The starting design is an antibody Fv that sits against a largely helical surface of integration host factor subunit alpha from Alphaproteobacteria, with the VH loops making the contacts.

Target sequence: MTERTITRADLADALYKHLGLSRSESADLVELVLNTMTDQIVAGNTVKISGFGAFEVRQKGERIGRNPKTGVEVPITPRKVLTFRASHLLKEKMNKSS

Starting Fv: VH: QVQLVQSGAEVKKPGSSVKVSCKASGGTFLTYVISWVRQAPGQGLEWMGWILIIVDITNYAQKFQGRVIITADESSNTAYMELNSLKSEDTAVYYCAKDHVSKDRETGRFRYTYLGIWGQGTMVTVSS VL: DIVLTQTPLSLPVSLGDQASISCRSSQSLLHSNGNTYLHWYLQKPGQSPKLLIYKVSNRASGVPDRFSGSGSGTDFTLKISRVEAEDLGVYFCSQTLKSQPTTFGAGTKLELK

Modelled complex:
Amino acid sequence: MTERTITRADLADALYKHLGLSRSESADLVELVLNTMTDQIVAGNTVKISGFGAFEVRQKGERIGRNPKTGVEVPITPRKVLTFRASHLLKEKMNKSS
Amino acid sequence: QVQLVQSGAEVKKPGSSVKVSCKASGGTFLTYVISWVRQAPGQGLEWMGWILIIVDITNYAQKFQGRVIITADESSNTAYMELNSLKSEDTAVYYCAKDHVSKDRETGRFRYTYLGIWGQGTMVTVSS
Amino acid sequence: DIVLTQTPLSLPVSLGDQASISCRSSQSLLHSNGNTYLHWYLQKPGQSPKLLIYKVSNRASGVPDRFSGSGSGTDFTLKISRVEAEDLGVYFCSQTLKSQPTTFGAGTKLELK
Repeated sequence: MTERTITRADLADALYKHLGLSRSESADLVELVLNTMTDQIVAGNTVKISGFGAFEVRQKGERIGRNPKTGVEVPITPRKVLTFRASHLLKEKMNKSS
Repeated sequence: QVQLVQSGAEVKKPGSSVKVSCKASGGTFLTYVISWVRQAPGQGLEWMGWILIIVDITNYAQKFQGRVIITADESSNTAYMELNSLKSEDTAVYYCAKDHVSKDRETGRFRYTYLGIWGQGTMVTVSS
Repeated sequence: DIVLTQTPLSLPVSLGDQASISCRSSQSLLHSNGNTYLHWYLQKPGQSPKLLIYKVSNRASGVPDRFSGSGSGTDFTLKISRVEAEDLGVYFCSQTLKSQPTTFGAGTKLELK
């Protein structure tokens, strides 16, 4: 069994084969989808894809970290965290026995 | 040429639901982003939400969250907007429109820029 | 949400007049990519809105050169150098700075005196 990393090119190839678009149009569509998701995630919105899962944004608050050698405290700035939750249907598909 | 043709006018009672259709012709429907915009009589335009059809991603204006459902059926090249729990304030013309998407030359990223192609509108009247 | 404020709300004119419509945004519409995402639509009586100007100053296909758009940041202007009967209707500004929510100005009705 060979493990592979699926890339944007593999997604574009799948669209080319399925939709009858040109290779250029298929690549552009993959970019459109990814850019759309990116814009929503940056805005702090949830991206839910039916039957697949949801990408959710949380914000971690500012907190204080400590250098373990010196004991000097430094602030850890607030940041956004992106999480993914698989849909029930995707989890079922992942766990089906052959 | 892409064209959008909407379903006919509807008269509804408060508390009921309406589902407006928007049939596309020309081009490749699955690749579209369709927005829904409404206009109450004598009023301005109010964006309700959009659907990116190929991955079934929707986003709704906060005002309509929980009441609006935007869907698409690729087999019929038709998008739908369903608005539930209707009130008299929902009396309006409802438009579907196809978003224009352009690629930025410098970054290669895509952006929605404007609503380029509009359906003819569907009047929905909510009265008791 | 980004609020767009149009002035005036009603603009009575005579044919041949110059007309000017203002749109002010509650925040800058300049994107980090250098583009400003402010657009203008015309809705003639009984019709769907139609695009006139996109990204401040670019005329849509088939729009006469008597229409021009200008502005930057938060303040934008649509000008009509000589109003014709076909120009009557309601003009809306709109912004797409963030993919959503798209917002519109309240509209400016261009009408005969």

All structures and changes in binding described here are predictions, not measurements. Numbering runs sequentially along each chain and follows no antibody scheme.

VH CDR-H1 lies against target Leu19, Leu21 and Leu29. CDR-H2 covers a mostly hydrophobic stretch around target Leu29, Val33 and Thr36 and reaches the strand residues Val47 and Ile49. CDR-H3 gathers around target Leu32, with a salt bridge from VH Lys103 to target Asp28. Each candidate is one mutation of the reference, meaning the best design so far, and is ranked against it.

## Candidate 1: VH Phe110Met

VH Phe110Met ranks higher and becomes the reference. In CDR-H3, methionine rests against target Asp28, Glu31 and Leu32, just as phenylalanine does. Elsewhere, VH Ile57 loses touch with target Ile49, and VH Asn59 loses its hydrogen bond to target Gln40. The contacts alone don't explain the gain, though a flexible chain may follow the helix surface better than a rigid ring.

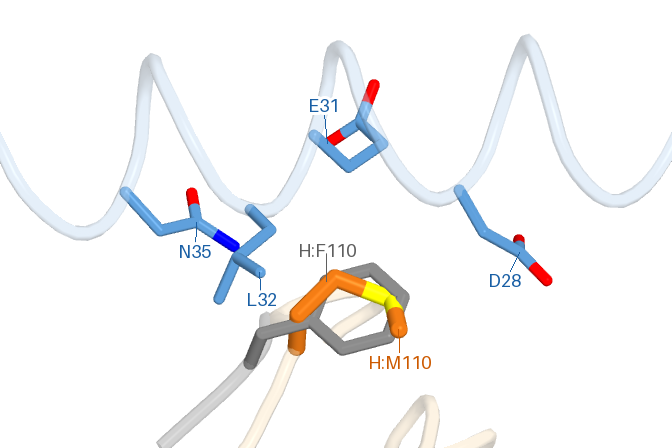
VH Phe110Met, with the old side chain in gray, the new one in orange, and target Asp28, Glu31, Leu32 and Asn35 in blue. These views use one predicted model apiece and draw its polar contacts as dashes; a bond that most other predictions lack is treated as absent in the text.

## Candidate 2: VH Arg109Gly

With VH Arg109Gly the ranking is about level, so the reference stays. This CDR-H3 arginine only grazes target Asn35, and glycine has similarly faint contact with Glu31 and Asn35. The VH Ile57 and Asn59 contacts just lost come back, and VH Arg111 gains a salt bridge to target Asp39, all without a net benefit.

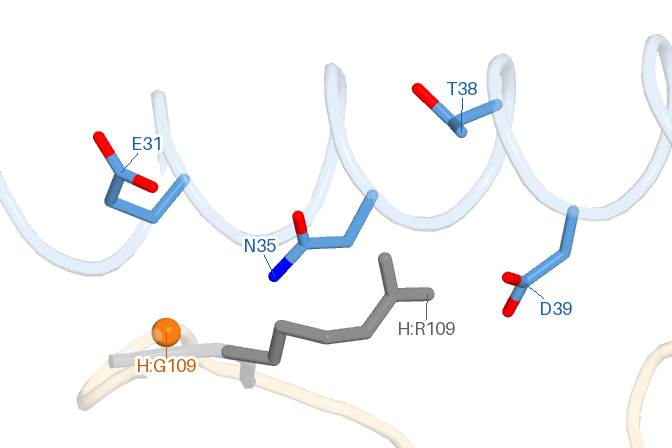
VH Arg109Gly beside target Glu31, Asn35, Thr38 and Asp39.

## Candidate 3: VH Leu52Phe

VH Leu52Phe ranks lower and is dropped. The CDR-H2 leucine nestles against target Leu32, Val33 and Thr36. Phenylalanine keeps those neighbours and adds Leu29, while VH Arg109 gains a hydrogen bond to target Asn35. Touching more of the target is evidently not enough, and the flat ring probably fits this spot less comfortably than leucine.

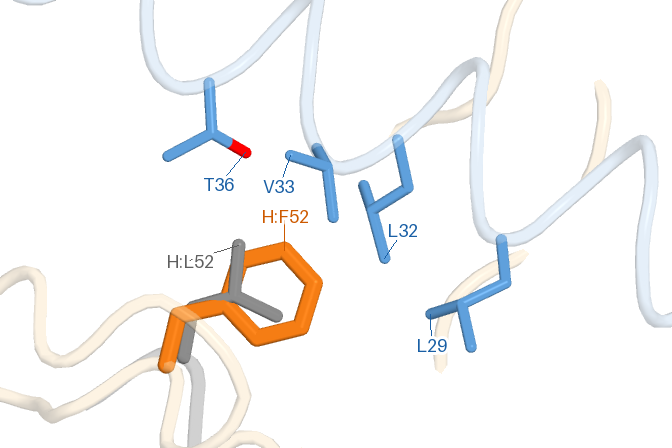
VH Leu52Phe with target Leu29, Leu32, Val33 and Thr36.

## Candidate 4: VH Thr31Ala

The mutation VH Thr31Ala ranks higher and is carried forward alongside VH Met110. In CDR-H1, threonine touches target Leu21 and Leu29, whereas alanine keeps only Leu29. A plausible reading is that space is tight here, and that alanine removes both a branch and a hydroxyl poorly suited to the surrounding leucines.

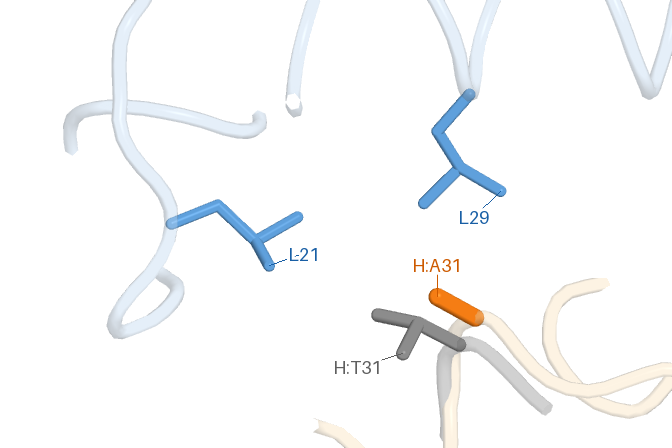
VH Thr31Ala next to target Leu21 and Leu29.

## Candidate 5: VH Leu30Ile

VH Leu30Ile makes no real difference to the ranking and is not kept. Either isomer at this CDR-H1 position leans on Leu19 in a target loop, so this hydrophobic contact seems indifferent to where the side chain branches.

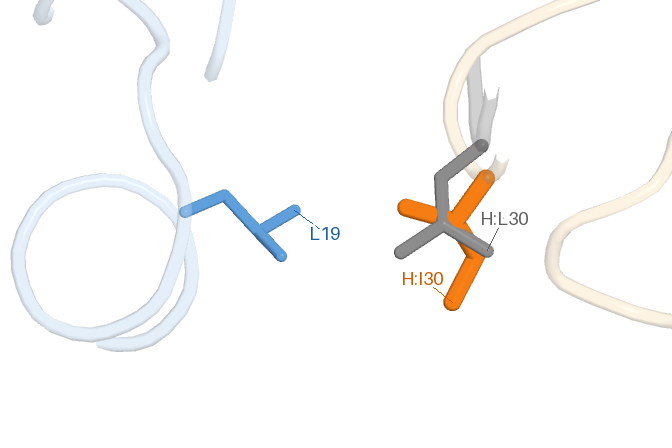
VH Leu30Ile and target Leu19.

## Candidate 6: VH Arg109Tyr

VH Arg109Tyr ranks about even with the reference, which stands. In the current reference, the arginine lies against target Asn35 and forms a salt bridge with Asp39. Tyrosine also lies against Asn35, and hydrogen bonds to its backbone and to Asp39. VL Lys98 gains contact with target Asp39 as VH Leu52 loses target Leu32. One polar arrangement appears to replace another of similar worth.

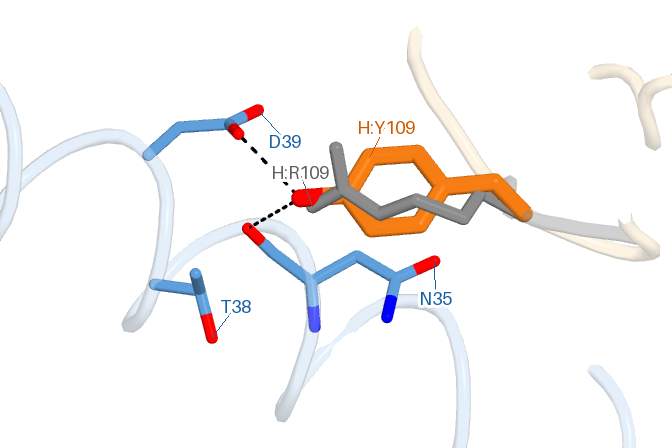
VH Arg109Tyr near target Asn35, Thr38 and Asp39.

## Candidate 7: VH Ala31Ile

VH Ala31Ile ranks far lower, so alanine stays. Alanine sits against target Leu29, but the isoleucine complex cannot be modelled reliably, leaving no new contacts to interpret. Crowding would fit the series at this CDR-H1 position: alanine ranks above the beta-branched threonine, and the larger, also beta-branched isoleucine fares badly despite being hydrophobic.

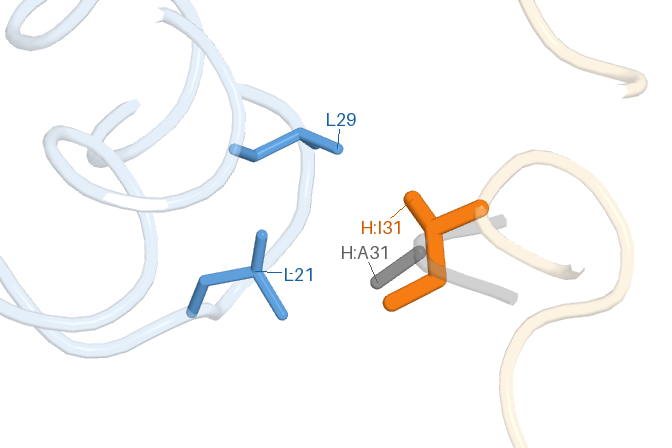
VH Ala31Ile with target Leu21 and Leu29.

## Candidate 8: VH Leu52Trp

The candidate carrying VH Leu52Trp ranks far lower and is discarded. Leucine's fit against target Leu32, Val33 and Thr36 gives way to an uncertain placement of the Fv. Taken with the phenylalanine result, this suggests that a bulky, rigid ring is hard to accommodate between CDR-H2 and the helix.

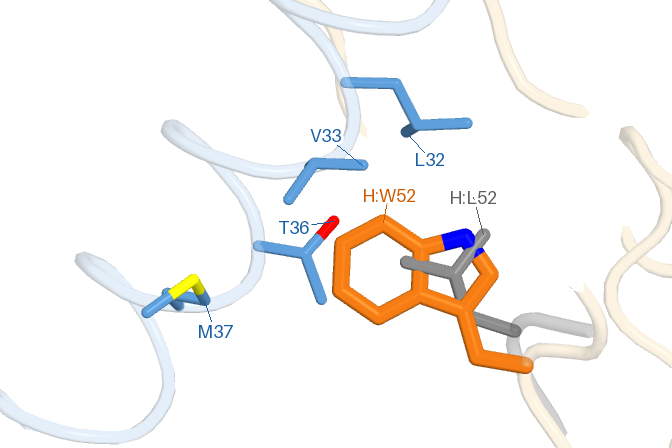
VH Leu52Trp alongside target Leu32, Val33, Thr36 and Met37.

## Candidate 9: VH Arg109Ile

The ranking hardly moves with VH Arg109Ile, and arginine is retained. Isoleucine only brushes target Asn35 and cannot make the salt bridge to Asp39. That bridge therefore seems to contribute little, as is common where water competes for the charged groups.

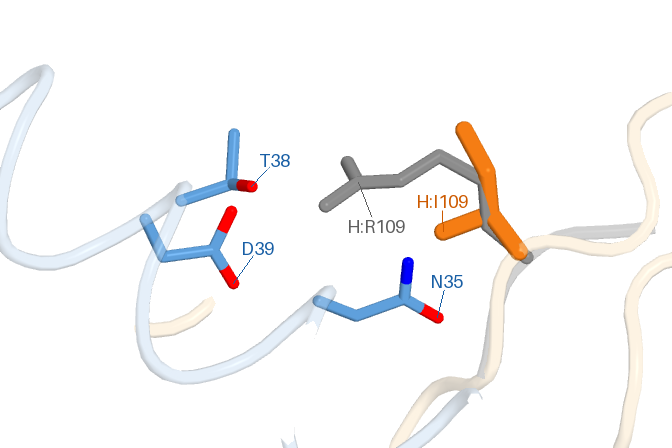
VH Arg109Ile beside target Asn35, Thr38 and Asp39.

## Candidate 10: VH Asp99Leu

VH Asp99Leu ranks higher, joining VH Ala31 and Met110 in the reference. The position lies at the base of CDR-H3, and neither residue makes a consistent contact with the target, so direct contacts offer no explanation. Replacing a charge with a hydrophobic side chain might help settle the loop, but that is conjecture.

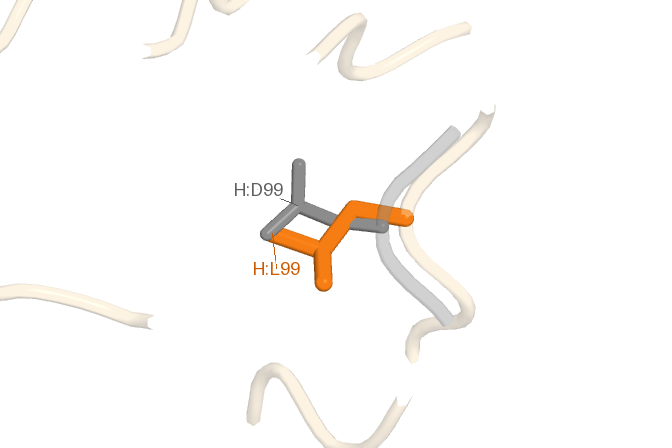
VH Asp99Leu, with no target residue near enough to be drawn.

## Candidate 11: VL Ser99Trp

VL Ser99Trp ranks lower and is left behind. The CDR-L3 serine skims target Asp39, Gln40 and Ala43, while tryptophan settles against Asp39. Meanwhile VH Leu52 loses target Leu32, and VH Arg109 no longer rests on target Asn35. A large ring at this mostly polar edge may nudge the VH loops out of their seating.

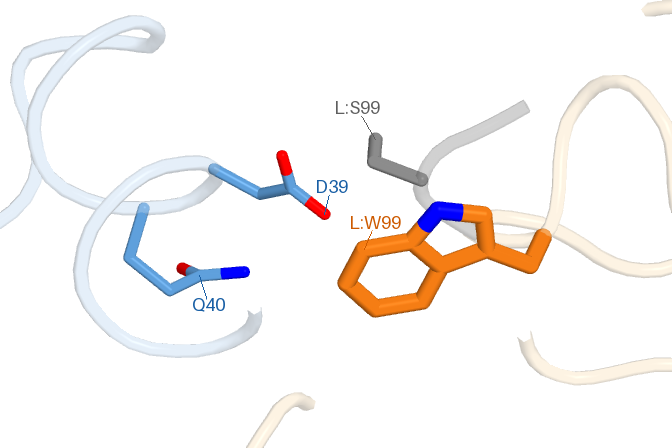
VL Ser99Trp near target Asp39 and Gln40, with the old binder laid onto the new pose.

## Candidate 12: VH Leu52His

With VH Leu52His the design ranks far lower, and leucine remains. No dependable arrangement emerges to compare with leucine's contacts at target Leu32, Val33 and Thr36. Histidine is smaller than phenylalanine, so bulk alone is an unlikely explanation. All the replacements tried here are flat rings, and histidine probably adds the cost of burying polar atoms.

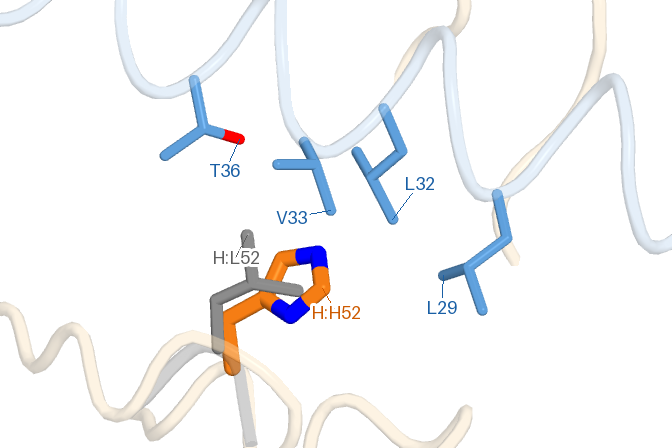
VH Leu52His with target Leu29, Leu32, Val33 and Thr36.

## Candidate 13: VH Gly108Arg

VH Gly108Arg leaves the ranking essentially unchanged and is not adopted. Neither residue at this CDR-H3 position engages the target steadily. The target helix carries several acidic residues, but an extra positive charge apparently earns nothing without a partner in reach.

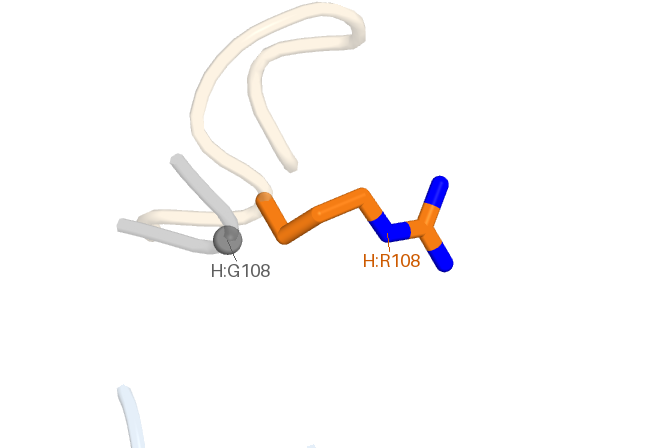
VH Gly108Arg, with no target residue close enough to appear.

## Candidate 14: VH Val101Trp

VH Val101Trp ranks about the same, so the reference holds. In CDR-H3, valine touches target Leu32, and tryptophan spreads across Asp28, Leu29 and Leu32. In exchange, VH Ala31 shifts from target Leu29 to Leu21, VH Leu52 loses target Leu32, and a backbone hydrogen bond between VH Met110 and target Asn35 disappears. The ring seems to gain its surface at its neighbours' expense.

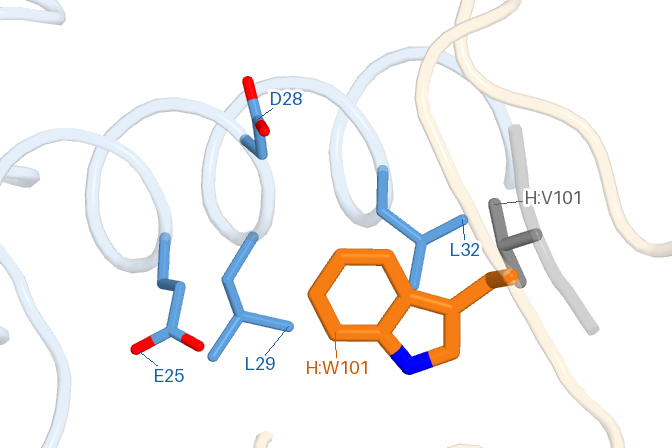
VH Val101Trp among target Glu25, Asp28, Leu29 and Leu32.

## Candidate 15: VH Val55Phe

A far lower rank follows from VH Val55Phe, which is rejected. The CDR-H2 valine meets target Val33, while the phenylalanine complex is too uncertain to read. Since both side chains are hydrophobic, size or shape is the likelier problem.

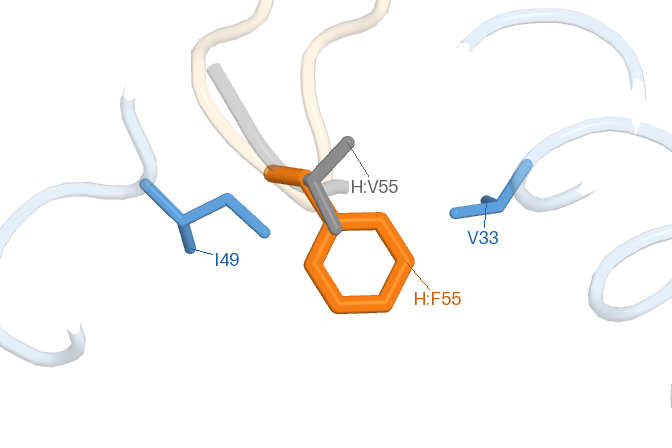
VH Val55Phe next to target Val33 and Ile49.

## Candidate 16: VH Met110Val

VH Met110Val ranks lower, and methionine keeps its place. Valine holds on to target Asp28 and Glu31, keeps the backbone hydrogen bond to Asn35 and adds one to Glu31, but it no longer reaches Leu32. VH Arg109 also loses target Asn35 and Asp39, though its own mutations suggest this matters little. The likelier cost is the hydrophobic contact with target Leu32, which both phenylalanine and methionine are long enough to make.

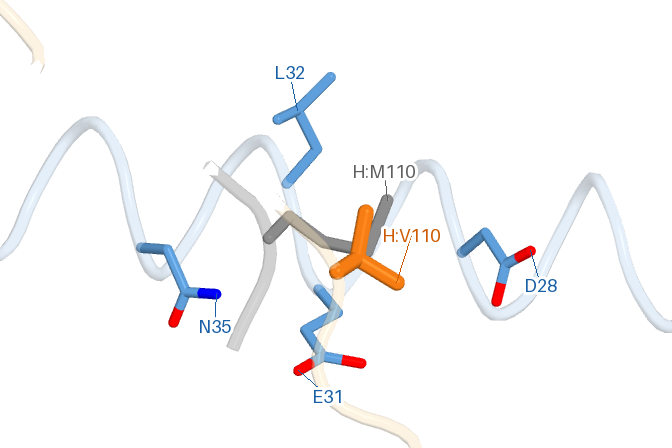
VH Met110Val with target Asp28, Glu31, Leu32 and Asn35.

## Candidate 17: VH Ile54Pro

VH Ile54Pro ranks far lower and goes no further. The CDR-H2 isoleucine contacts target Leu15 and Leu29, and with proline the Fv has no trustworthy placement. Proline has less reach, restricts the backbone and lacks an amide hydrogen, so it could both give up these contacts and distort the loop.

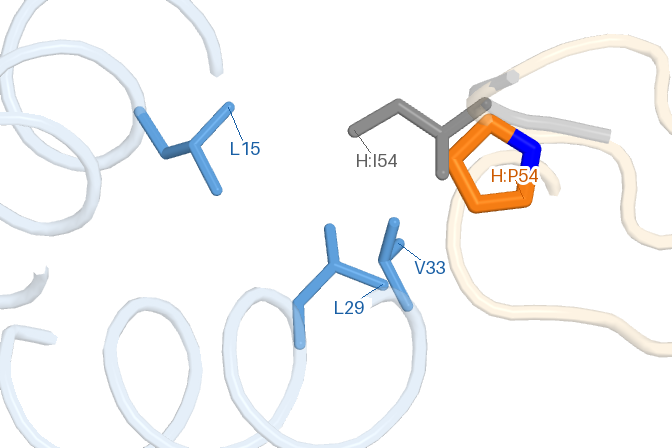
VH Ile54Pro near target Leu15, Leu29 and Val33.

## Candidate 18: VH Tyr112Ala

The VH Tyr112Ala candidate ranks far lower, leaving the reference as it is. This CDR-H3 tyrosine lies against target Leu32 and hydrogen bonds to Thr36, whereas alanine makes no lasting contact. VH Arg109 loses target Asn35 and Asp39 as well. Tyrosine appears well matched to a hydrophobic surface with a hydroxyl beside it, although this mutation cannot separate the value of the ring from that of the hydrogen bond.

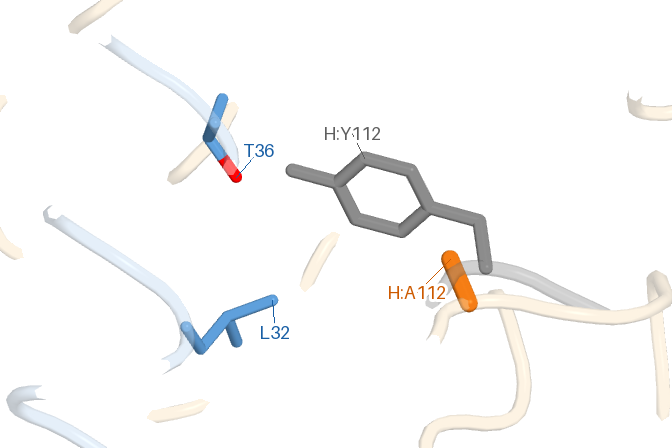
VH Tyr112Ala beside target Leu32 and Thr36.

## The final design and what the target wants

The best design overall carries VH Thr31Ala, Asp99Leu and Phe110Met. It ranks far higher than the starting Fv, and its interface is predicted with confidence.

Final Fv: VH: QVQLVQSGAEVKKPGSSVKVSCKASGGTFLAYVISWVRQAPGQGLEWMGWILIIVDITNYAQKFQGRVIITADESSNTAYMELNSLKSEDTAVYYCAKLHVSKDRETGRMRYTYLGIWGQGTMVTVSS VL: DIVLTQTPLSLPVSLGDQASISCRSSQSLLHSNGNTYLHWYLQKPGQSPKLLIYKVSNRASGVPDRFSGSGSGTDFTLKISRVEAEDLGVYFCSQTLKSQPTTFGAGTKLELK

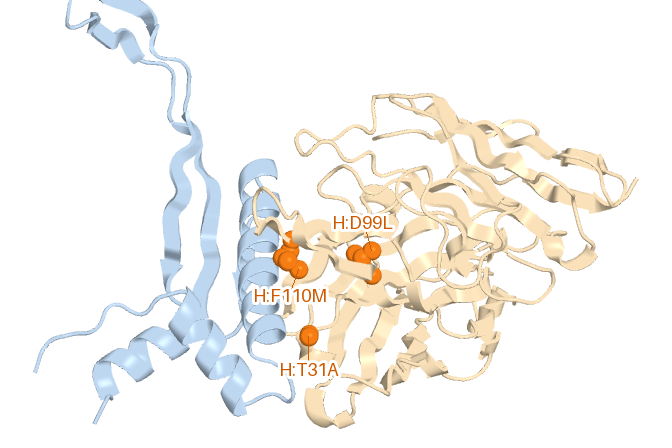
The whole final complex, with the target in pale blue, the binder in pale orange and the side chains that differ from the start as orange spheres.

The predictions favor a close, mostly aliphatic fit to the helical face formed by target Leu29, Leu32, Val33 and Thr36. In CDR-H2, that means leucine at VH 52, isoleucine at VH 54 and a compact valine at VH 55, with a small alanine nearby at VH 31 in CDR-H1. In CDR-H3, they favor tyrosine at VH 112 and a long, flexible hydrophobic side chain at VH 110, both reaching target Leu32. Leucine is also preferred to aspartate at VH 99, away from direct contact. VH Thr28, Trp50, Ile57 and the Lys103 salt bridge belong to the modelled interface too, but no mutation tests their importance.

The changes to avoid, by these predictions, are aromatic rings at VH 52, phenylalanine at VH 55, beta-branched residues at VH 31, proline at VH 54, short side chains at VH 110 or 112, and tryptophan at VL 99. VH 30, 101, 108 and 109 accept the substitutions tried without improving. On this target, extra bulk or an extra contact is a poor guide to predicted binding, and the better prospect is a side chain shaped to the space along the helix.